Engineer: One glutamate stands out on this bacterial hydrogenase maturation protease, a charge on a helix amid greasy side chains.

The target is: MLNNVKCLVYGYGNPGRQDDGLGVELALRIENDEYLSKYVDVDYNYQLNIEDALTISEYDLVIFADAALNIDKPYELTKIQPAHTITFTTHELSAESILALCQDLYNKKPESYILAIRGYEWEMGLPMTSKAKCNLDDAYTFLTEFIENHFSRCIAGKGI

The starting binder is: MTKKELLKLLAEISMAWKSMNPEEKEKVYQEFKKLYADFLAKNDVSPDFKELVDFLMENLRSR

Computed backbone of the complex, before any changes:
């Protein structure tokens, strides 16, 4: 890596359910970005699994990207900490749980965030809504700037 | 065997899961289930830890 900061964007959700594909589509967009793909690794899956704790242990910065229904903003970036308990509301591991497992199993705590992108409809076999696509565009622009600022902060803090 | 070692073993099984055929999956699952039962008999674990491992086993089996 040019700046020695290893960054992962991990998008998850079901692209077959309209706006539930927002996190995966964000990751795919980064993967196809000629500039960002040089500095940012991507991963994507239907859901998070326990083996992802090992994957993220190899990174300095981790952005989990997911669709959200119950947020007021087009997107929201939240810094997370390891969770002490695992929630099972959706029968899925949370990003906080993956970070907790990363810490417990591999003694690593990458600086981690959830990028929640507002979605509106979750019908099987229908395309992403236009409103969600707008939110994805806004989140993508924001995330690009966030990652670049993070790299600049790390370089300045380390000197030349 | 520690809690950490038990969870690491489960993570290794999860990582290899897609490459297993159904007979291999069932065999590995039942072997882990026996190991886990023995672990619970010998160790005092929190309800949260037990809930986590139970969830991970159910999740694995659904895949």
């Amino acid at each position: 890596m040019l700046n020695n900061v290893k960054c992962l964007v991990y998008g998850y959700g079901n692209p077959g359910r309209q706006d539930d594909g927002l996190g995966v589509e964000l990751a795919l967009r980064i993967e196809n970005d000629e500039y960002l793909s040089k500095y940012v690794d991507v991963d994507y899956n239907y859901q998070l699994n326990i083996e992802d704790a090992l994957t993220i242990s190899e990174y300095d910065l981790v952005i989990f990207a997911d669709a959200a229904l119950n947020i007021d903003k087009p997107y929201e970036l939240t810094k997370i900490q390891p969770a002490h308990t695992i929630t099972f509301t959706t029968h899925e591991l949370s990003a906080e749980s993956i970070l907790a497992l990363c810490q417990d199993l591999y003694n690593k705590k990458p600086e981690s965030y959830i990028l929640a992108i507002r979605g509106y409809e979750w019908e099987m076999g229908l395309p992403m809504t236009s409103k969600a696509k707008c939110n994805l565009d806004d989140a993508y622009t924001f995330l690009t700037e966030f990652i670049e600022n993070h790299f600049s902060r790390c370089i300045a803090g380390k000197g030349i | 065997m520690t809690k950490k070692e038990l969870l690491k073993l489960l993570a290794e099984i999860s990582m290899a899961w897609k490459s297993m055929n159904p007979e291999e999956k069932e065999k590995v699952y039942q072997e882990f289930k026996k190991l886990y039962a023995d672990f619970l008999a010998k160790n005092d674990v929190s309800p949260d830890f037990k809930e986590l491992v139970d969830f991970l086993m159910e999740n694995l089996r659904s895949r």

Analyst: That is target E51, beside I50. Binder helix 1 lies against these and target L54, L105 and Y106, while helix 3 reaches the target loop around H91 and L93. Every structure and outcome here is computed, and none is measured.

Engineer: In helix 3, binder L56 rests on target I50 and L93. What does L56I do?

Analyst: It is predicted to improve binding and becomes the baseline. Isoleucine keeps I50 but loses L93, so the contacts don't explain the gain.

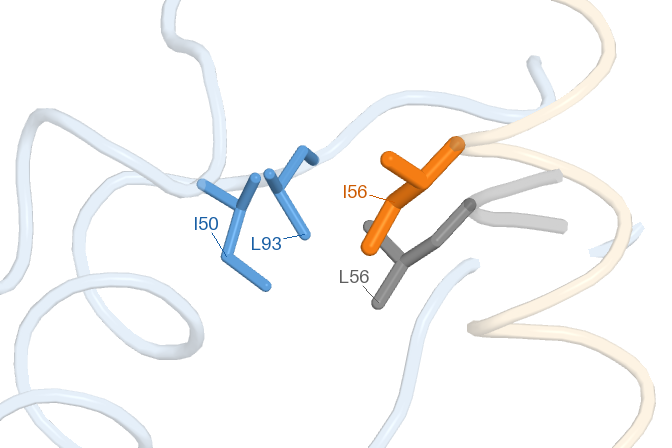
Binder L56I near target I50 and L93, with the old side chain gray, the new one orange and target residues blue. In every panel, a dashed line is a polar contact in that particular model; the text goes by what most predictions agree on, which may be fewer bonds.

Engineer: The binder's terminal R63 forms a salt bridge with target E51. And R63K?

Analyst: That is predicted to impair binding. Lysine only grazes target N49 and E51. It keeps the charge but probably lacks arginine's reach and broad hydrogen-bonding tip.

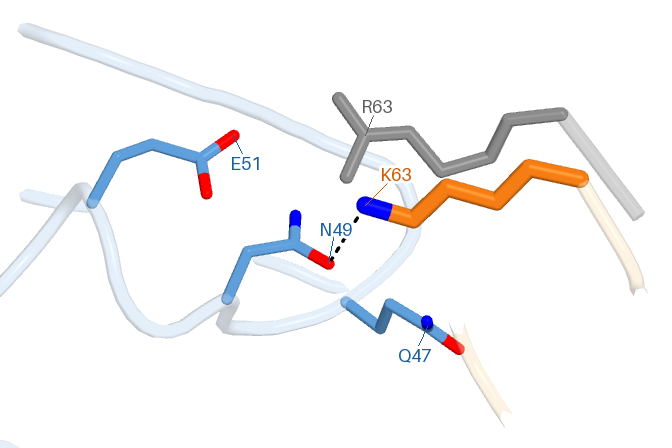
Binder R63K near target Q47, N49 and E51.

Engineer: The binder has its own E51, against target F88. What about E51I?

Analyst: Predicted binding is essentially unchanged, so glutamate stays. Isoleucine finds no lasting contact.

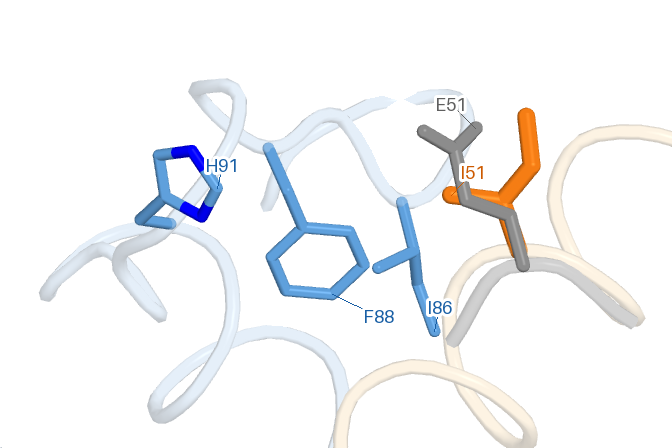
Binder E51I near target I86, F88 and H91.

Engineer: And E51S, putting a small polar residue in that spot by target F88?

Analyst: Again no real change is predicted, and it is not kept. Serine makes no stable contact either, suggesting that this position contributes little.

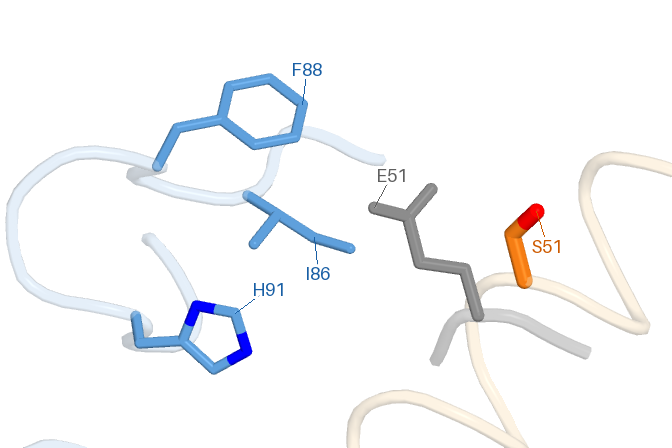
Binder E51S near target I86, F88 and H91.

Engineer: Binder L7 touches target L105, binder E51 touches F88, and binder F55 covers H91, E92 and L93. How do L7E, E51A and F55N fare together?

Analyst: They are predicted to impair binding severely. The binder has no reliable placement, so new contacts can't be read. Losing hydrophobic side chains on both helices is a plausible cause.

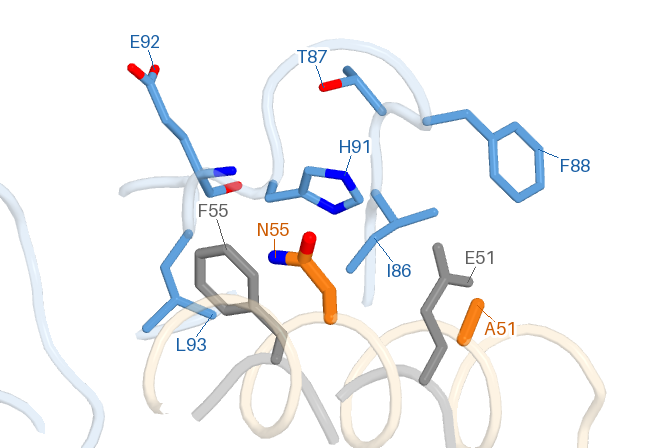
Binder F55N and E51A near target F88, H91, E92 and L93.

Engineer: Next come K8A, A11Q and F55E. Binder K8 hydrogen-bonds to the target's L105 backbone and lies on L105 and Y106, A11 meets target I50, and F55 covers the loop.

Analyst: This variant is predicted to impair binding sharply. A8 hardly reaches L105, Q11 meets target I50 and E51, and binder M15 loses target E51 and L54. E55 stays on the loop and bonds to the L93 backbone, but brings a negative charge near target E92. Repulsion and lost packing may both contribute.

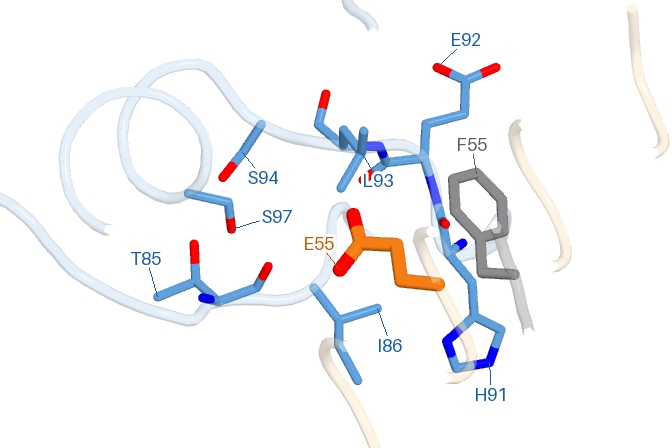
Binder F55E near target H91, E92 and L93.

Engineer: What about A11L, S14G and E51I? Binder A11 touches target I50, S14 hydrogen-bonds to target E51, and the binder's E51 touches F88.

Analyst: Together they are predicted to impair binding. L11 spreads over target I50, E51, L54 and Y106, while G14 and I51 make only faint contact. Binder K8 loses its backbone bond, so leucine may nudge helix 1, though its effect isn't isolated.

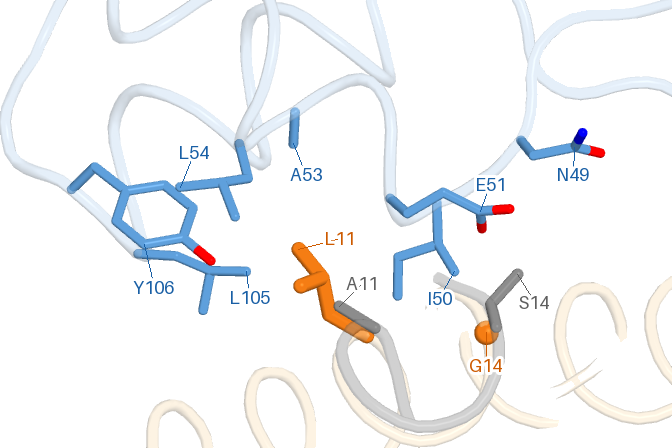
Binder A11L and S14G near target I50, E51, L54 and Y106.

Engineer: Back at the salt bridge from binder R63 to target E51, what does R63Q do?

Analyst: It is predicted to impair binding. Neutral glutamine just brushes target N49. As with lysine, losing the bridge is the likely cost.

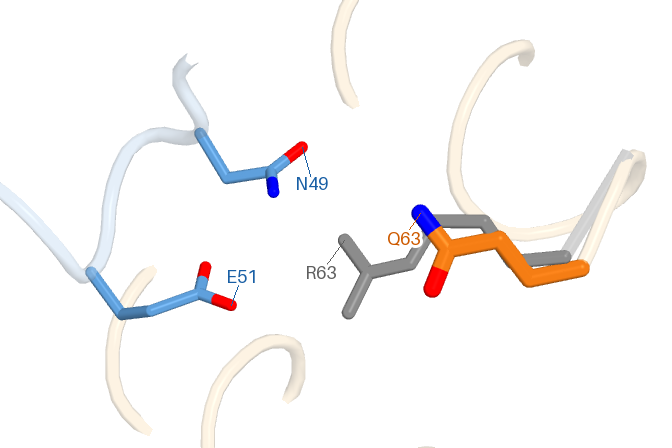
Binder R63Q near target N49 and E51.

Engineer: And S14G alone, removing the serine that hydrogen-bonds to target E51?

Analyst: This is predicted to improve binding, and it joins L56I in the baseline. Glycine scarcely touches target E51, but binder L7 now reaches target I50. Perhaps the extra room lets helix 1 settle better.

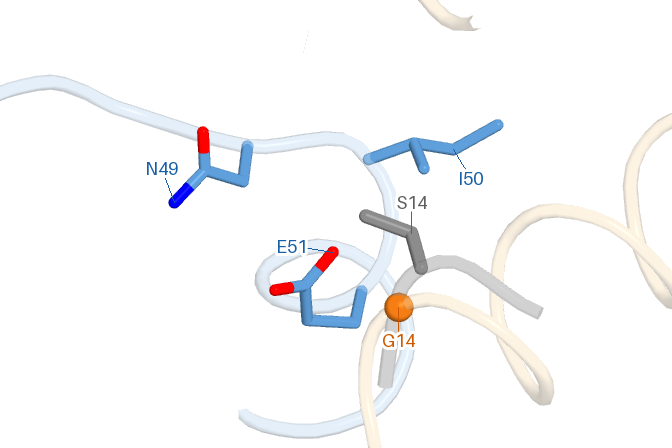
Binder S14G near target N49, I50 and E51.

Engineer: Binder L7 now sits on target I50 and L105. How does L7F fare?

Analyst: The substitution is predicted to impair binding. Phenylalanine keeps both partners, but binder K4 loses a hydrogen bond to the target's D104 backbone. The ring may fit less comfortably than leucine.

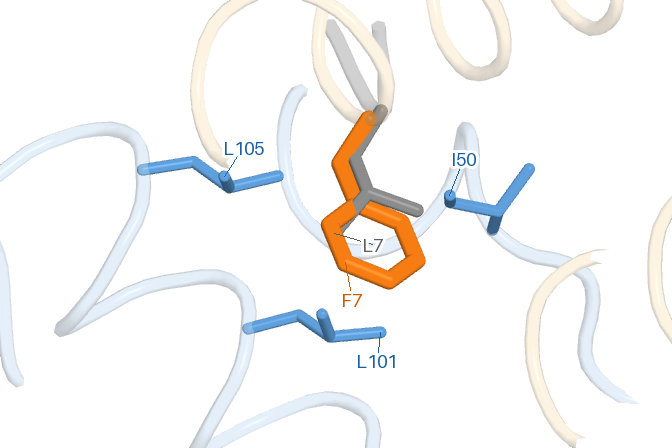
Binder L7F near target I50, L101 and L105.

Engineer: What of K8M, where lysine bonds to the target's L105 backbone and lies along L105 and Y106?

Analyst: Predicted binding holds level, and lysine stays. Methionine keeps the packing, while the backbone bonds from positions 8 and 4 both disappear. Nonpolar contact may be what matters most here.

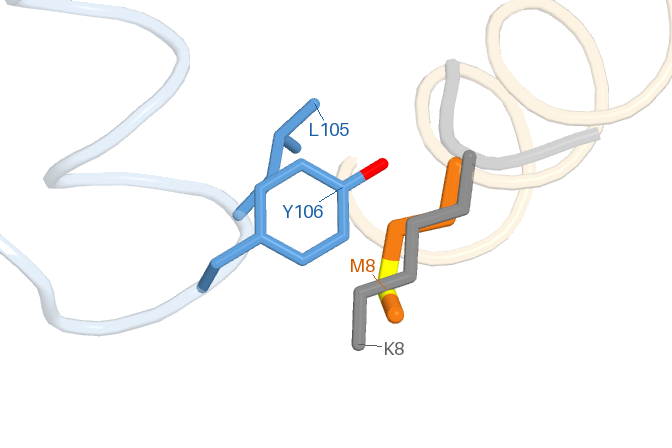
Binder K8M near target L105 and Y106.

Engineer: Binder A11 touches only target I50. And A11I?

Analyst: It makes little predicted difference, so alanine remains. Isoleucine adds target E51, L54 and Y106, but binder L7 loses I50 and M15 loses L54. The gains and losses seem to cancel.

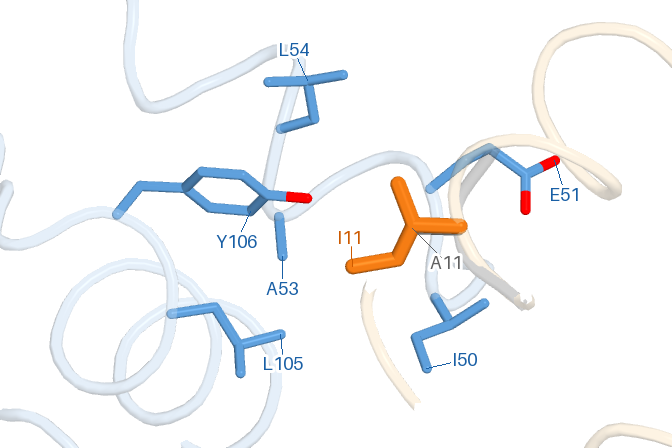
Binder A11I near target I50, E51, L54 and Y106.

Engineer: Now F55M, I56Q and S62A. Binder F55 lies on target F88, H91, E92 and L93, I56 touches target I50, and S62 has no regular partner.

Analyst: The set is predicted to improve binding, and all three enter the baseline. M55 keeps the loop contacts except F88, A62 stays free, and binder L52 moves from target I86 to L93. Q56 lies against target N49 and I50 and hydrogen-bonds to the I50 backbone. That bond could help, but no single substitution can take the credit.

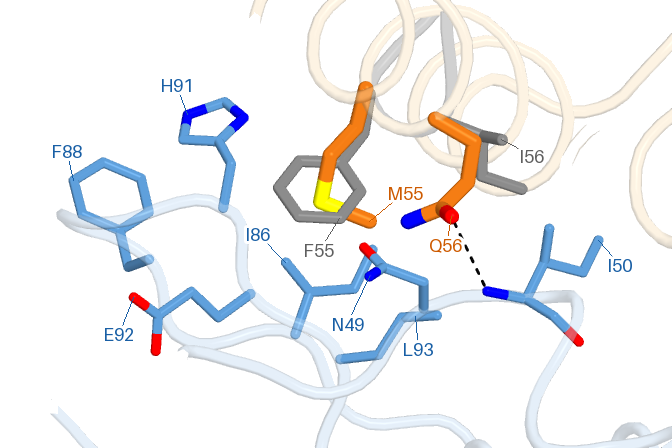
Binder F55M and I56Q near target N49, I50, H91, E92 and L93.

Engineer: What happens when Q56Y replaces that glutamine on target N49 and I50?

Analyst: It is predicted to impair binding greatly. Tyrosine keeps both neighbours but trades the backbone bond for one to target E51, and binder L7 loses I50. The ring is probably too bulky for a spot that accommodates leucine, isoleucine and glutamine.

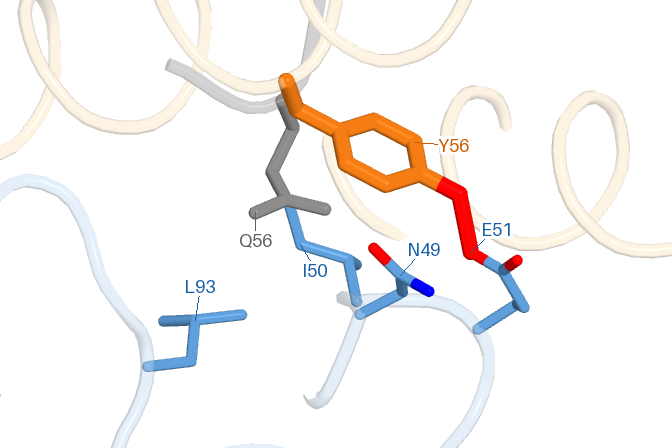
Binder Q56Y near target N49, I50 and E51.

Engineer: And A11Y, G14Y and N59Q? Binder A11 touches target I50, G14 skims target E51, and N59 skims target Q47 and N49.

Analyst: That combination is predicted to impair binding heavily, leaving no trustworthy arrangement of the complex. Two tyrosines replacing tiny residues may crowd helix 1 off the target.

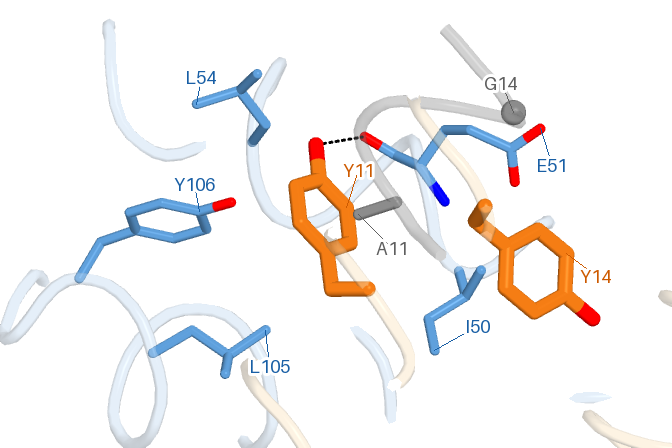
Binder A11Y and G14Y near target I50, E51 and L54.

Engineer: Binder L10 only just reaches target I50. What does L10Q do?

Analyst: Binding is predicted to stay about the same, and leucine is retained. Glutamine's contact is equally slight, as expected at the rim of an interface.

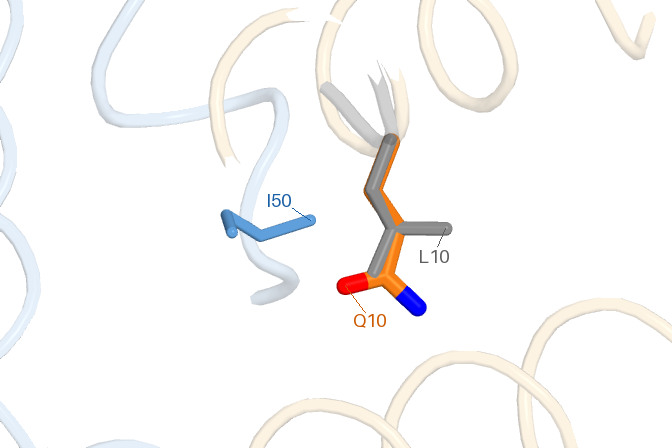
Binder L10Q near target I50.

Engineer: What about K4A, K8L and L52F? Binder K4 and K8 bond to the target backbone at D104 and L105 respectively. Both lie on L105, K8 also on Y106, and L52 touches target L93.

Analyst: The variant is predicted to impair binding by a wide margin. Both bonds go, and A4 nearly leaves L105, though L8 keeps its packing. F52 adds target I50 and F88, while binder M55 loses L93 and Q56 loses N49. Since K8M loses those same bonds harmlessly, lost K4 packing or a displaced helix 3 seems a likelier cause.

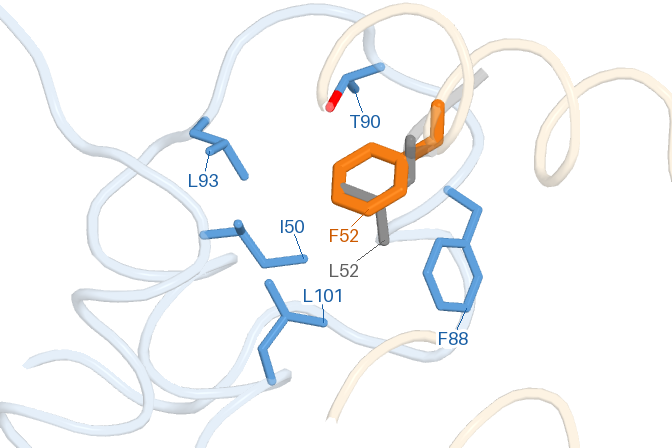
Binder L52F near target I50, F88 and L93.

Engineer: Which design comes out best?

Analyst: The one carrying S14G, F55M, L56Q (by way of isoleucine) and S62A. It is predicted to bind far better than the start, with a confidently modelled interface.

Its sequence is: MTKKELLKLLAEIGMAWKSMNPEEKEKVYQEFKKLYADFLAKNDVSPDFKELVDMQMENLRAR

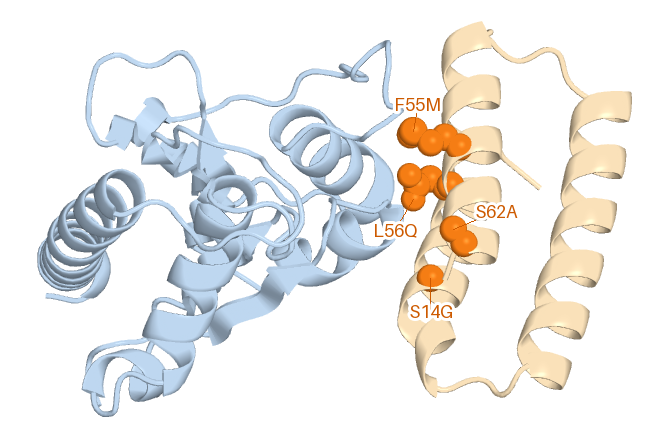
The final complex, with the target pale blue, the binder pale orange and side chains that differ from the start as orange spheres.

Engineer: So what does this target want from a binder?

Analyst: The predictions favor closely fitted nonpolar contact on target I50, L105, Y106 and L93. On binder helix 1, that means leucine at 7, lysine at 4, a long lysine or methionine at 8, alanine or isoleucine at 11, glycine at 14 and methionine at 15, against target L54. On helix 3, they favor leucine at 52, a hydrophobic residue such as methionine at 55, and glutamine at 56 to meet the target's I50 backbone. Arginine at 63 pairs with target E51, while binder positions 10 and 51 look tolerant.

They disfavor replacing that arginine or putting aromatic rings at 7 or 56. Rings at 11, 14 and 52 and polar residues at 7 and 55 also look risky, though that evidence comes only from combined substitutions.